# Varying a minibinder against RNA-binding protein S4

The starting design is a 67-residue minibinder that rests its strands and acidic loops against a largely basic face of its target, RNA-binding protein S4 from Acetobacteraceae. All structures and changes in binding described here come from computation, not measurement.

Target sequence: MTAGDAGARDAGPEVGGAEDRDWQRLDKWLWCARVAKTRALCARLVEQGSVRINRQPTDKPHARLRPGDVLTFAVGTRAPVRVWRVRALAGRRGPASEARALYEDLSDPSPPGPFPGATGA

Starting binder: EIVTYTLTAPDGEKVSIDADLEAPDEEVARMFEAKFGGKKVVEFEAEDEDEIAYQVGDKTYTLTAEQ

The predicted pose of the binder on its target:
Amino acid sequence: MTAGDAGARDAGPEVGGAEDRDWQRLDKWLWCARVAKTRALCARLVEQGSVRINRQPTDKPHARLRPGDVLTFAVGTRAPVRVWRVRALAGRRGPASEARALYEDLSDPSPPGPFPGATGA
Amino acid sequence: EIVTYTLTAPDGEKVSIDADLEAPDEEVARMFEAKFGGKKVVEFEAEDEDEIAYQVGDKTYTLTAEQ
Repeated sequence: MTAGDAGARDAGPEVGGAEDRDWQRLDKWLWCARVAKTRALCARLVEQGSVRINRQPTDKPHARLRPGDVLTFAVGTRAPVRVWRVRALAGRRGPASEARALYEDLSDPSPPGPFPGATGA
Repeated sequence: EIVTYTLTAPDGEKVSIDADLEAPDEEVARMFEAKFGGKKVVEFEAEDEDEIAYQVGDKTYTLTAEQ
């Protein structure tokens, strides 16, 4: 008999976090990361099936994106496919340097070893 | 793939360009500058997180895009 004691509906709600607790809409994050110039274009990239979260395709601009997720996408047919790990959720769409802090570019060759200057991009 | 970017002023003035979806931000800015007779087109971060604003001369424009 393997009936477990399931049924604790502990509402361990996460604390009311920033705008998105531990997640953010995919289209908003892409826009804050400067993937495209308008939020509508970011949403369209998602709707066209051009984006995968953790290897799974999505067509929902409101898909939930969390730190640690891996995005795979391309912006058009001539750009190389990019593989980014989400480092942080975005507070706003800031300048390019702030946008680069939102992700780690996993398509770079691995660094030879860790040194005080961490690799970015 | 070609995107039509449109800058719209609060008075309803609209200026549009067609650019490759992959075009870098600098190229898009130059195309708008040509439309504005060479005036600088400067992106700034809107306080409302759902919009980008551009300053051209003494006017502020909002960017939209269509494919």

At the centre, binder Tyr5, Leu21, Val28, Leu63 and Ala65 gather around target Lys37, Thr38 and Leu41. Around them, acidic binder residues, including Asp25, Glu43 and Asp50, form salt bridges with the target's lysines and arginines.

## Trial 1

Binder Leu21 touches target Leu41 and Val75, while its loop neighbour Glu22 pairs with target Arg78 and hydrogen-bonds to the nearby backbone. What follows from Leu21 to Ala with Glu22 to Lys?

Prediction: The variant ranks far worse than the start. It has no reliable placement on the target. Lost hydrophobic bulk and a positive charge near Arg78 could both contribute.

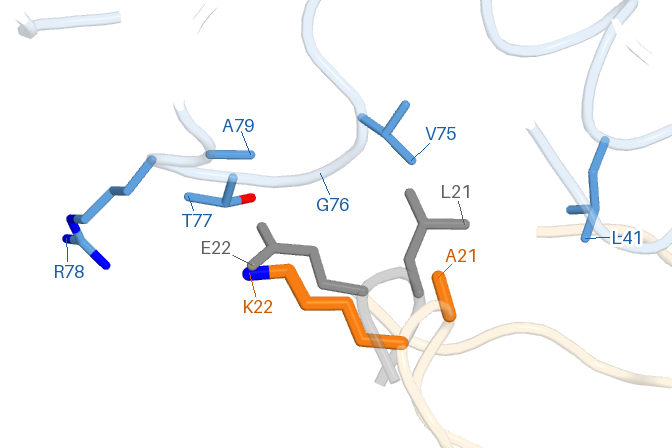
Leu21 to Ala and Glu22 to Lys, with old side chains gray, new ones orange, and target residues, including Leu41, Val75 and Arg78, blue. Throughout, dashed lines are the polar contacts of just the one model drawn; the text counts only contacts that most of the models share.

## Trial 2

What about Leu21 to Phe, beside target Leu41 and Val75, together with Glu51 to Lys, at a loop position that grazes target Trp31?

Prediction: This pair scores below the start. Its docking is uncertain. The ring may fit poorly, or lysine may be unwelcome on a basic surface.

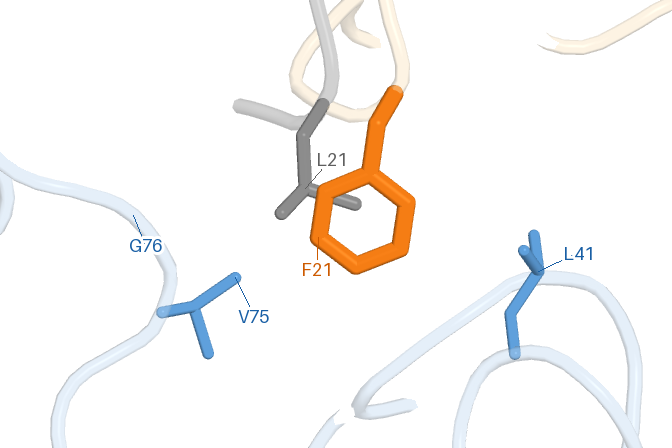
Leu21 to Phe beside target Leu41, Val75 and Gly76.

## Trial 3

Tyr5, on the binder's first strand, lies against target Lys37 and Leu41. What does Tyr5 to Ile do alone?

Prediction: The mutation is expected to reduce affinity greatly. No dependable binding arrangement emerges. A flat ring probably covers Leu41 and the hydrocarbon stem of Lys37 in a way that a shorter, branched side chain cannot.

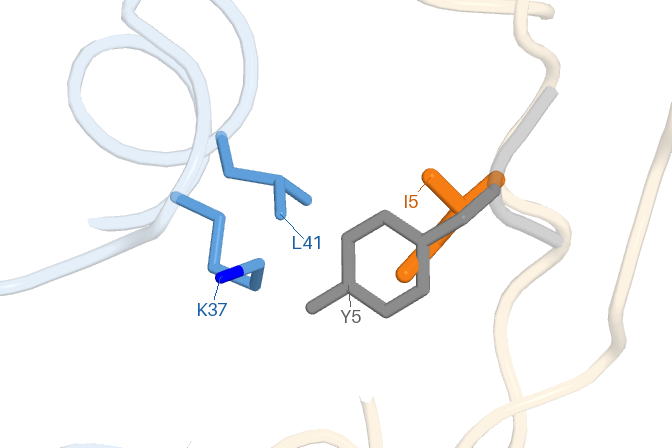
Tyr5 to Ile, laid onto the earlier design's pose, with target Lys37 and Leu41.

## Trial 4

Binder Glu1 brushes target Gln48, and loop residue Glu49 forms a salt bridge with target Lys28. How does Glu1 to Ser with Glu49 to Pro compare?

Prediction: It ranks better and becomes the current lead, so both mutations carry forward. Ser1 makes no lasting contact, Pro49 only skims target Lys28 and Trp31, and binder Glu22 gains contact with target Ala79 as binder Gln67 leaves target Arg44. Proline may steady the loop, but neither mutation can be credited separately.

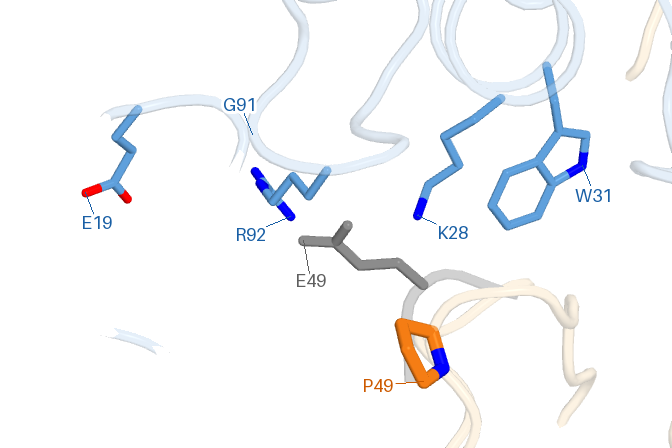
Glu49 to Pro, with target residues including Lys28, Trp31 and Arg92.

## Trial 5

In the same binder loop, Glu51 lightly touches target Trp31. What is the effect of Glu51 to Pro?

Prediction: The modelled interaction gets weaker than in the current lead. Pro51 has no stable partner, and although Pro49 settles against Trp31, binder Asp50 loses its salt bridge to target Lys28. Proline here may bend the loop unfavorably.

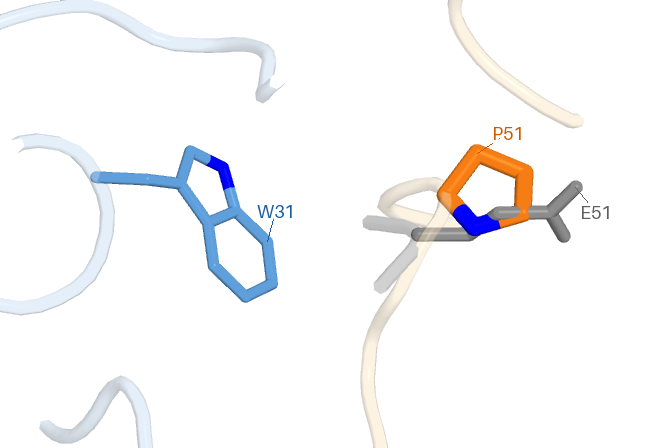
Glu51 to Pro near target Trp31.

## Trial 6

Binder loop residue Glu45 pairs with target Arg92, and Ala65, on the fourth strand, meets target Leu41. How do Glu45 to Asn and Ala65 to Pro fare together?

Prediction: They score far below the current lead. Asn45 hydrogen-bonds to the backbone of target Arg93, Pro65 meets target Thr38, and binder Gln67 loses Leu41. Proline lacks a backbone NH and often distorts strands, making it the likelier cause, though it is not tested alone.

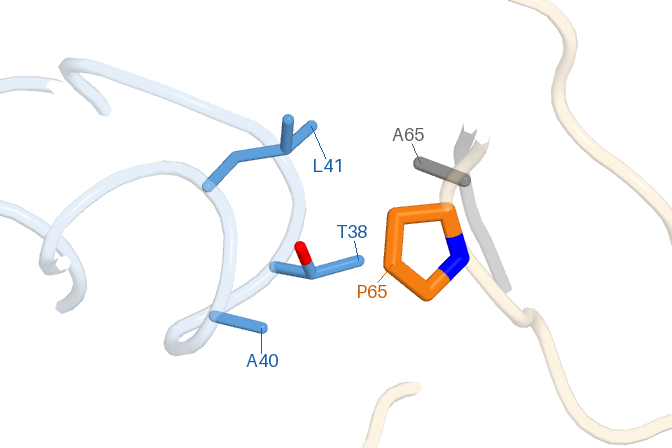
Ala65 to Pro, with the old binder laid onto the new pose, near target Thr38, Ala40 and Leu41.

## Trial 7

Binder Glu22 now touches target Ala79 and hydrogen-bonds to its backbone, while the terminal Gln67 rests on target Leu41. What comes of Glu22 to Pro plus Gln67 to Met?

Prediction: The variant is predicted to bind worse. Pro22 contacts target Val75 and Ala79, and Met67 reaches target Leu41, Arg44 and Gln48. The added packing may not repay the lost hydrogen bond.

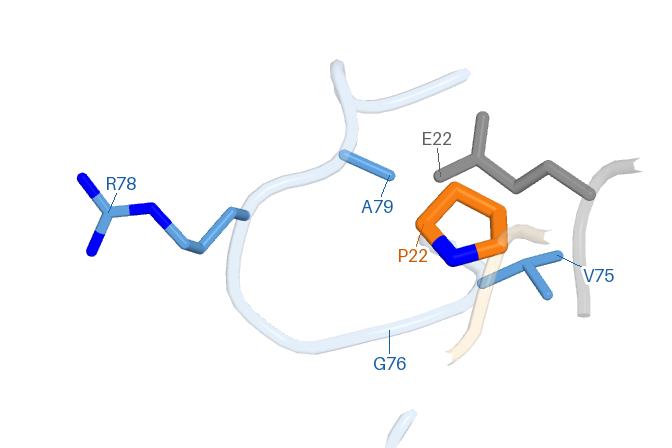
Glu22 to Pro among target Val75, Gly76, Arg78 and Ala79.

## Trial 8

In the current lead, Leu21 sits against target Val75, and Pro49 skims target Lys28 and Trp31. What happens with Leu21 to Met and Pro49 to Trp?

Prediction: The modelled interaction gets much weaker. Met21 reaches target Leu41 and Val75, but Trp49 hardly engages Trp31. Binder Glu22 loses target Ala79, and binder Asp50 its bridge to Lys28, suggesting that both loops shift.

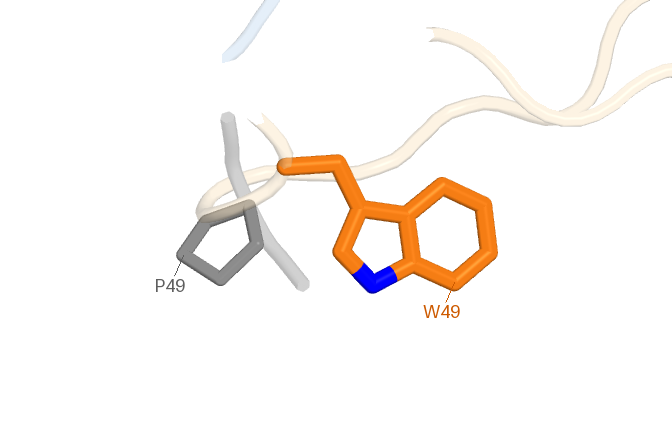
Pro49 to Trp, with no target residue close enough to draw.

## Trial 9

Binder loop residue Asp50 forms salt bridges with target Lys28 and Arg39. Where does Asp50 to Ala rank?

Prediction: It ranks far worse than the current lead. Ala50 only brushes Arg39. Binder Glu22 also loses its hydrogen bond to target Ala79, and binder Glu45 its bridge to target Arg92. The Asp50 carboxylate appears to anchor the loop and help position the whole binder.

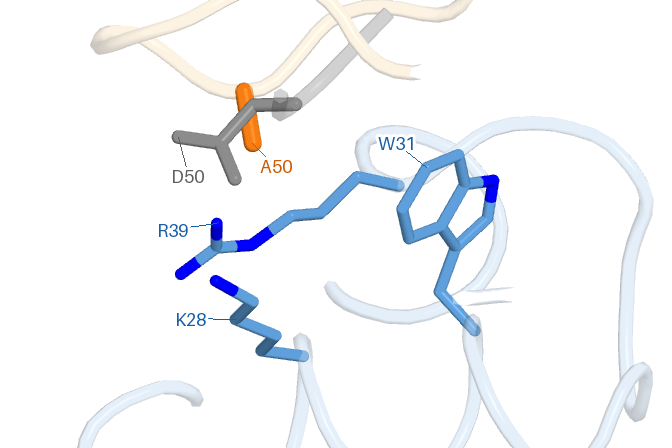
Asp50 to Ala with target Lys28, Trp31 and Arg39.

## Trial 10

Binder Glu51 makes only glancing contact with target Trp31. What results from Glu51 to Gln, which keeps the shape but removes the charge?

Prediction: The variant scores about the same, and the current lead stays. Gln51 still grazes Trp31, and binder Gln67 gains a hydrogen bond to target Arg44. The negative charge at position 51 seems dispensable.

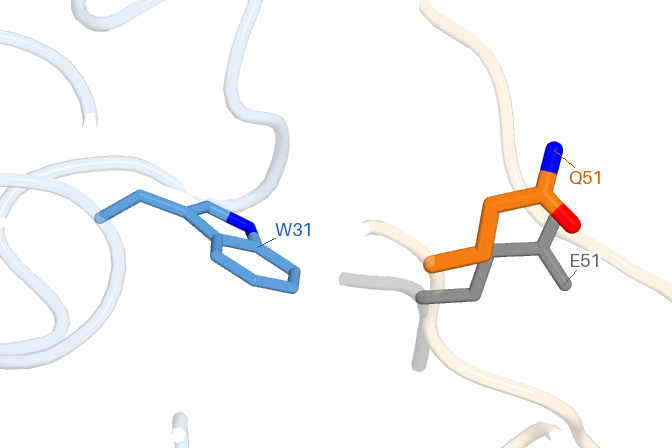
Glu51 to Gln beside target Trp31.

## Trial 11

Binder Tyr5 covers target Lys37 and shares target Leu41 with binder Ala65. How does the design respond to Tyr5 to Leu with Ala65 to Tyr?

Prediction: Affinity is expected to fall sharply. The binder cannot be placed with confidence. A ring at position 65 apparently does not replace the one at position 5, and may crowd the interface.

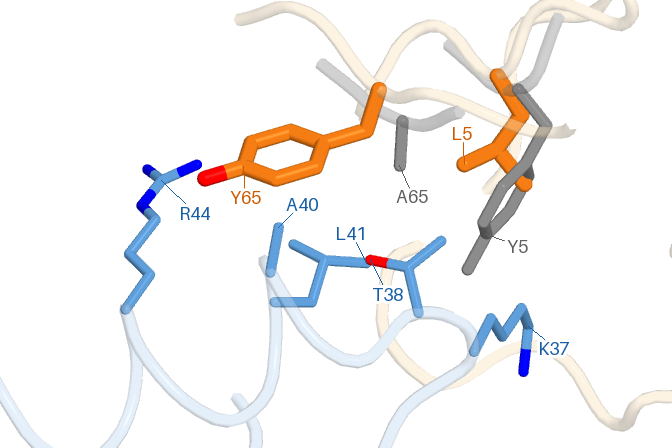
Tyr5 to Leu and Ala65 to Tyr, with target residues including Lys37, Thr38 and Leu41.

## Trial 12

The methyl group of binder Ala65 lies against target Leu41. What does Ala65 to Arg do by itself?

Prediction: It scores far below the current lead. No trustworthy pose is found. Arginine is probably too long for this spot, and it brings positive charge to an already basic surface.

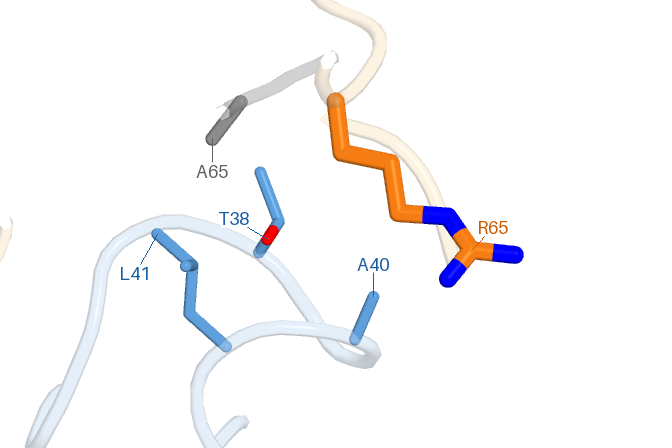
Ala65 to Arg near target Thr38, Ala40 and Leu41.

## Trial 13

With binder Leu21 on target Val75 and binder Pro49 just reaching target Lys28 and Trp31, what do Leu21 to Trp and Pro49 to Met bring?

Prediction: The pair is predicted to bind far worse. The placement is too uncertain to reveal contacts. Tryptophan's bulk, a looser loop without proline, or both may be responsible.

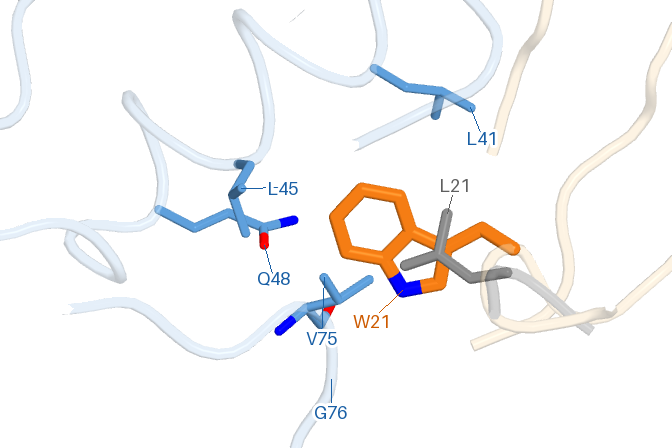
Leu21 to Trp, with target residues including Leu41, Leu45 and Val75.

## Trial 14

Binder Glu45 pairs with target Arg92, while loop residue Ile52 nestles among target Trp31, Lys37 and Arg93. How does Glu45 to Asn with Ile52 to Ala fare?

Prediction: The modelled interaction gets stronger, and both mutations join the current lead. Asn45 lies against target Arg93 and Gly94, while Ala52 only brushes Trp31 and Lys37. Binder Leu21 regains target Leu41, though binder Glu22 loses its hydrogen bond to target Ala79. A smaller residue at 52 may let the binder settle, but the mutations' effects are not separated. Asn45's presence here further implicates Pro65 in trial 6.

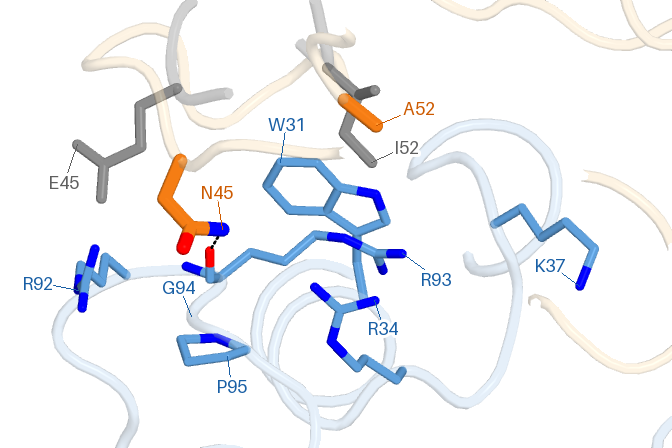
Glu45 to Asn and Ile52 to Ala, with target residues including Trp31, Lys37, Arg92 and Arg93.

## Trial 15

Binder loop residue Phe44 has no persistent contact with the target. What follows from Phe44 to Val?

Prediction: The mutation is expected to enhance affinity, and it is kept. Val44 makes no lasting contact either. However, the binder's Pro49 backbone now hydrogen-bonds to target Trp31, Ala52 rests on that ring, and Glu22 recovers its bond to target Ala79, while Asn45 leaves target Gly94. The effect is probably indirect, through a reshaped loop.

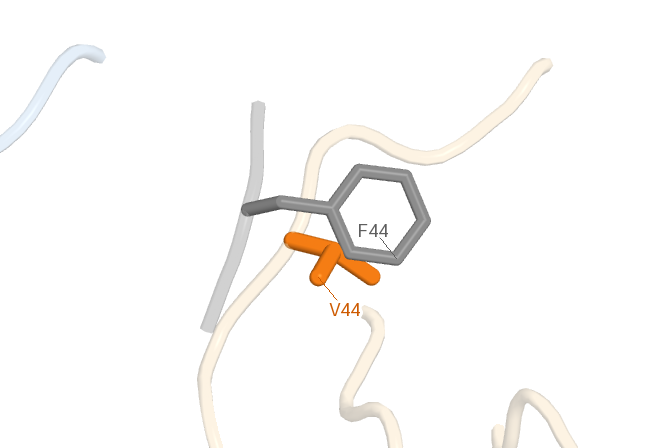
Phe44 to Val, with no target residue near enough to show.

## Trial 16

Binder loop residue Glu43 forms salt bridges with target Arg34 and Arg93. What is the effect of Glu43 to Arg?

Prediction: The variant ranks far worse than the current lead. Arg43 sits close to the like-charged Arg93. Binder Gln67 gains a hydrogen bond to target Gln48, and binder Glu22 loses its packing against target Ala79. Exchanging attraction for repulsion is the likely cause.

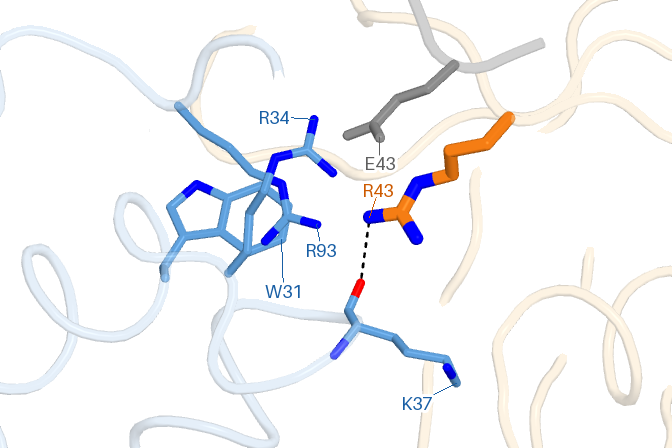
Glu43 to Arg with target Trp31, Arg34, Lys37 and Arg93.

## The best design and what the target wants

The design from trial 15 is best overall, ranking far better than the start, with a confidently predicted interface. It carries Glu1 to Ser, Phe44 to Val, Glu45 to Asn, Glu49 to Pro and Ile52 to Ala.

Final binder: SIVTYTLTAPDGEKVSIDADLEAPDEEVARMFEAKFGGKKVVEVNAEDPDEAAYQVGDKTYTLTAEQ

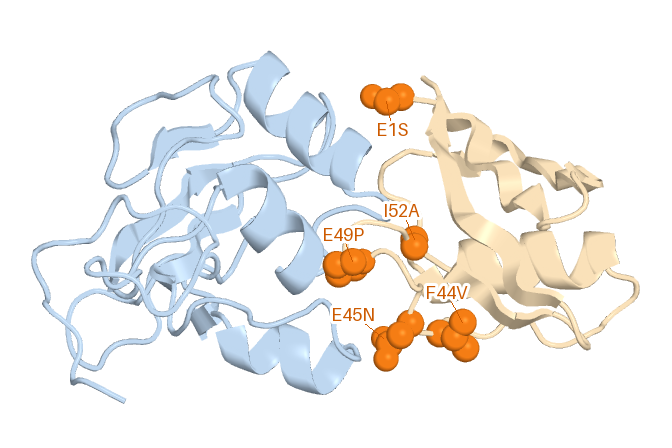
The final complex, with the target pale blue, the binder pale orange, and side chains that differ from the start as orange spheres.

The predictions favor a close-fitting centre over target Lys37 and Leu41, with an aromatic ring at binder position 5 and a small side chain at 65. Binder Leu21 and Glu22 are retained near target Val75 and Ala79, although every replacement there comes with another mutation.

Around that centre, they favor well-placed acids: binder Glu43 facing target Arg34 and Arg93, and binder Asp50 facing target Lys28 and Arg39. Binder Asp25 also pairs with target Arg34 and Lys37, but is untested. The acids at 45, 49 and 51 appear replaceable, and the preferred loop near target Trp31 combines Val44, Asn45, Pro49 and Ala52.

The predictions argue against removing the ring at 5 or the acid at 50, placing arginine at 43 or 65, and putting proline at 51 or, less certainly, in the strand at 65.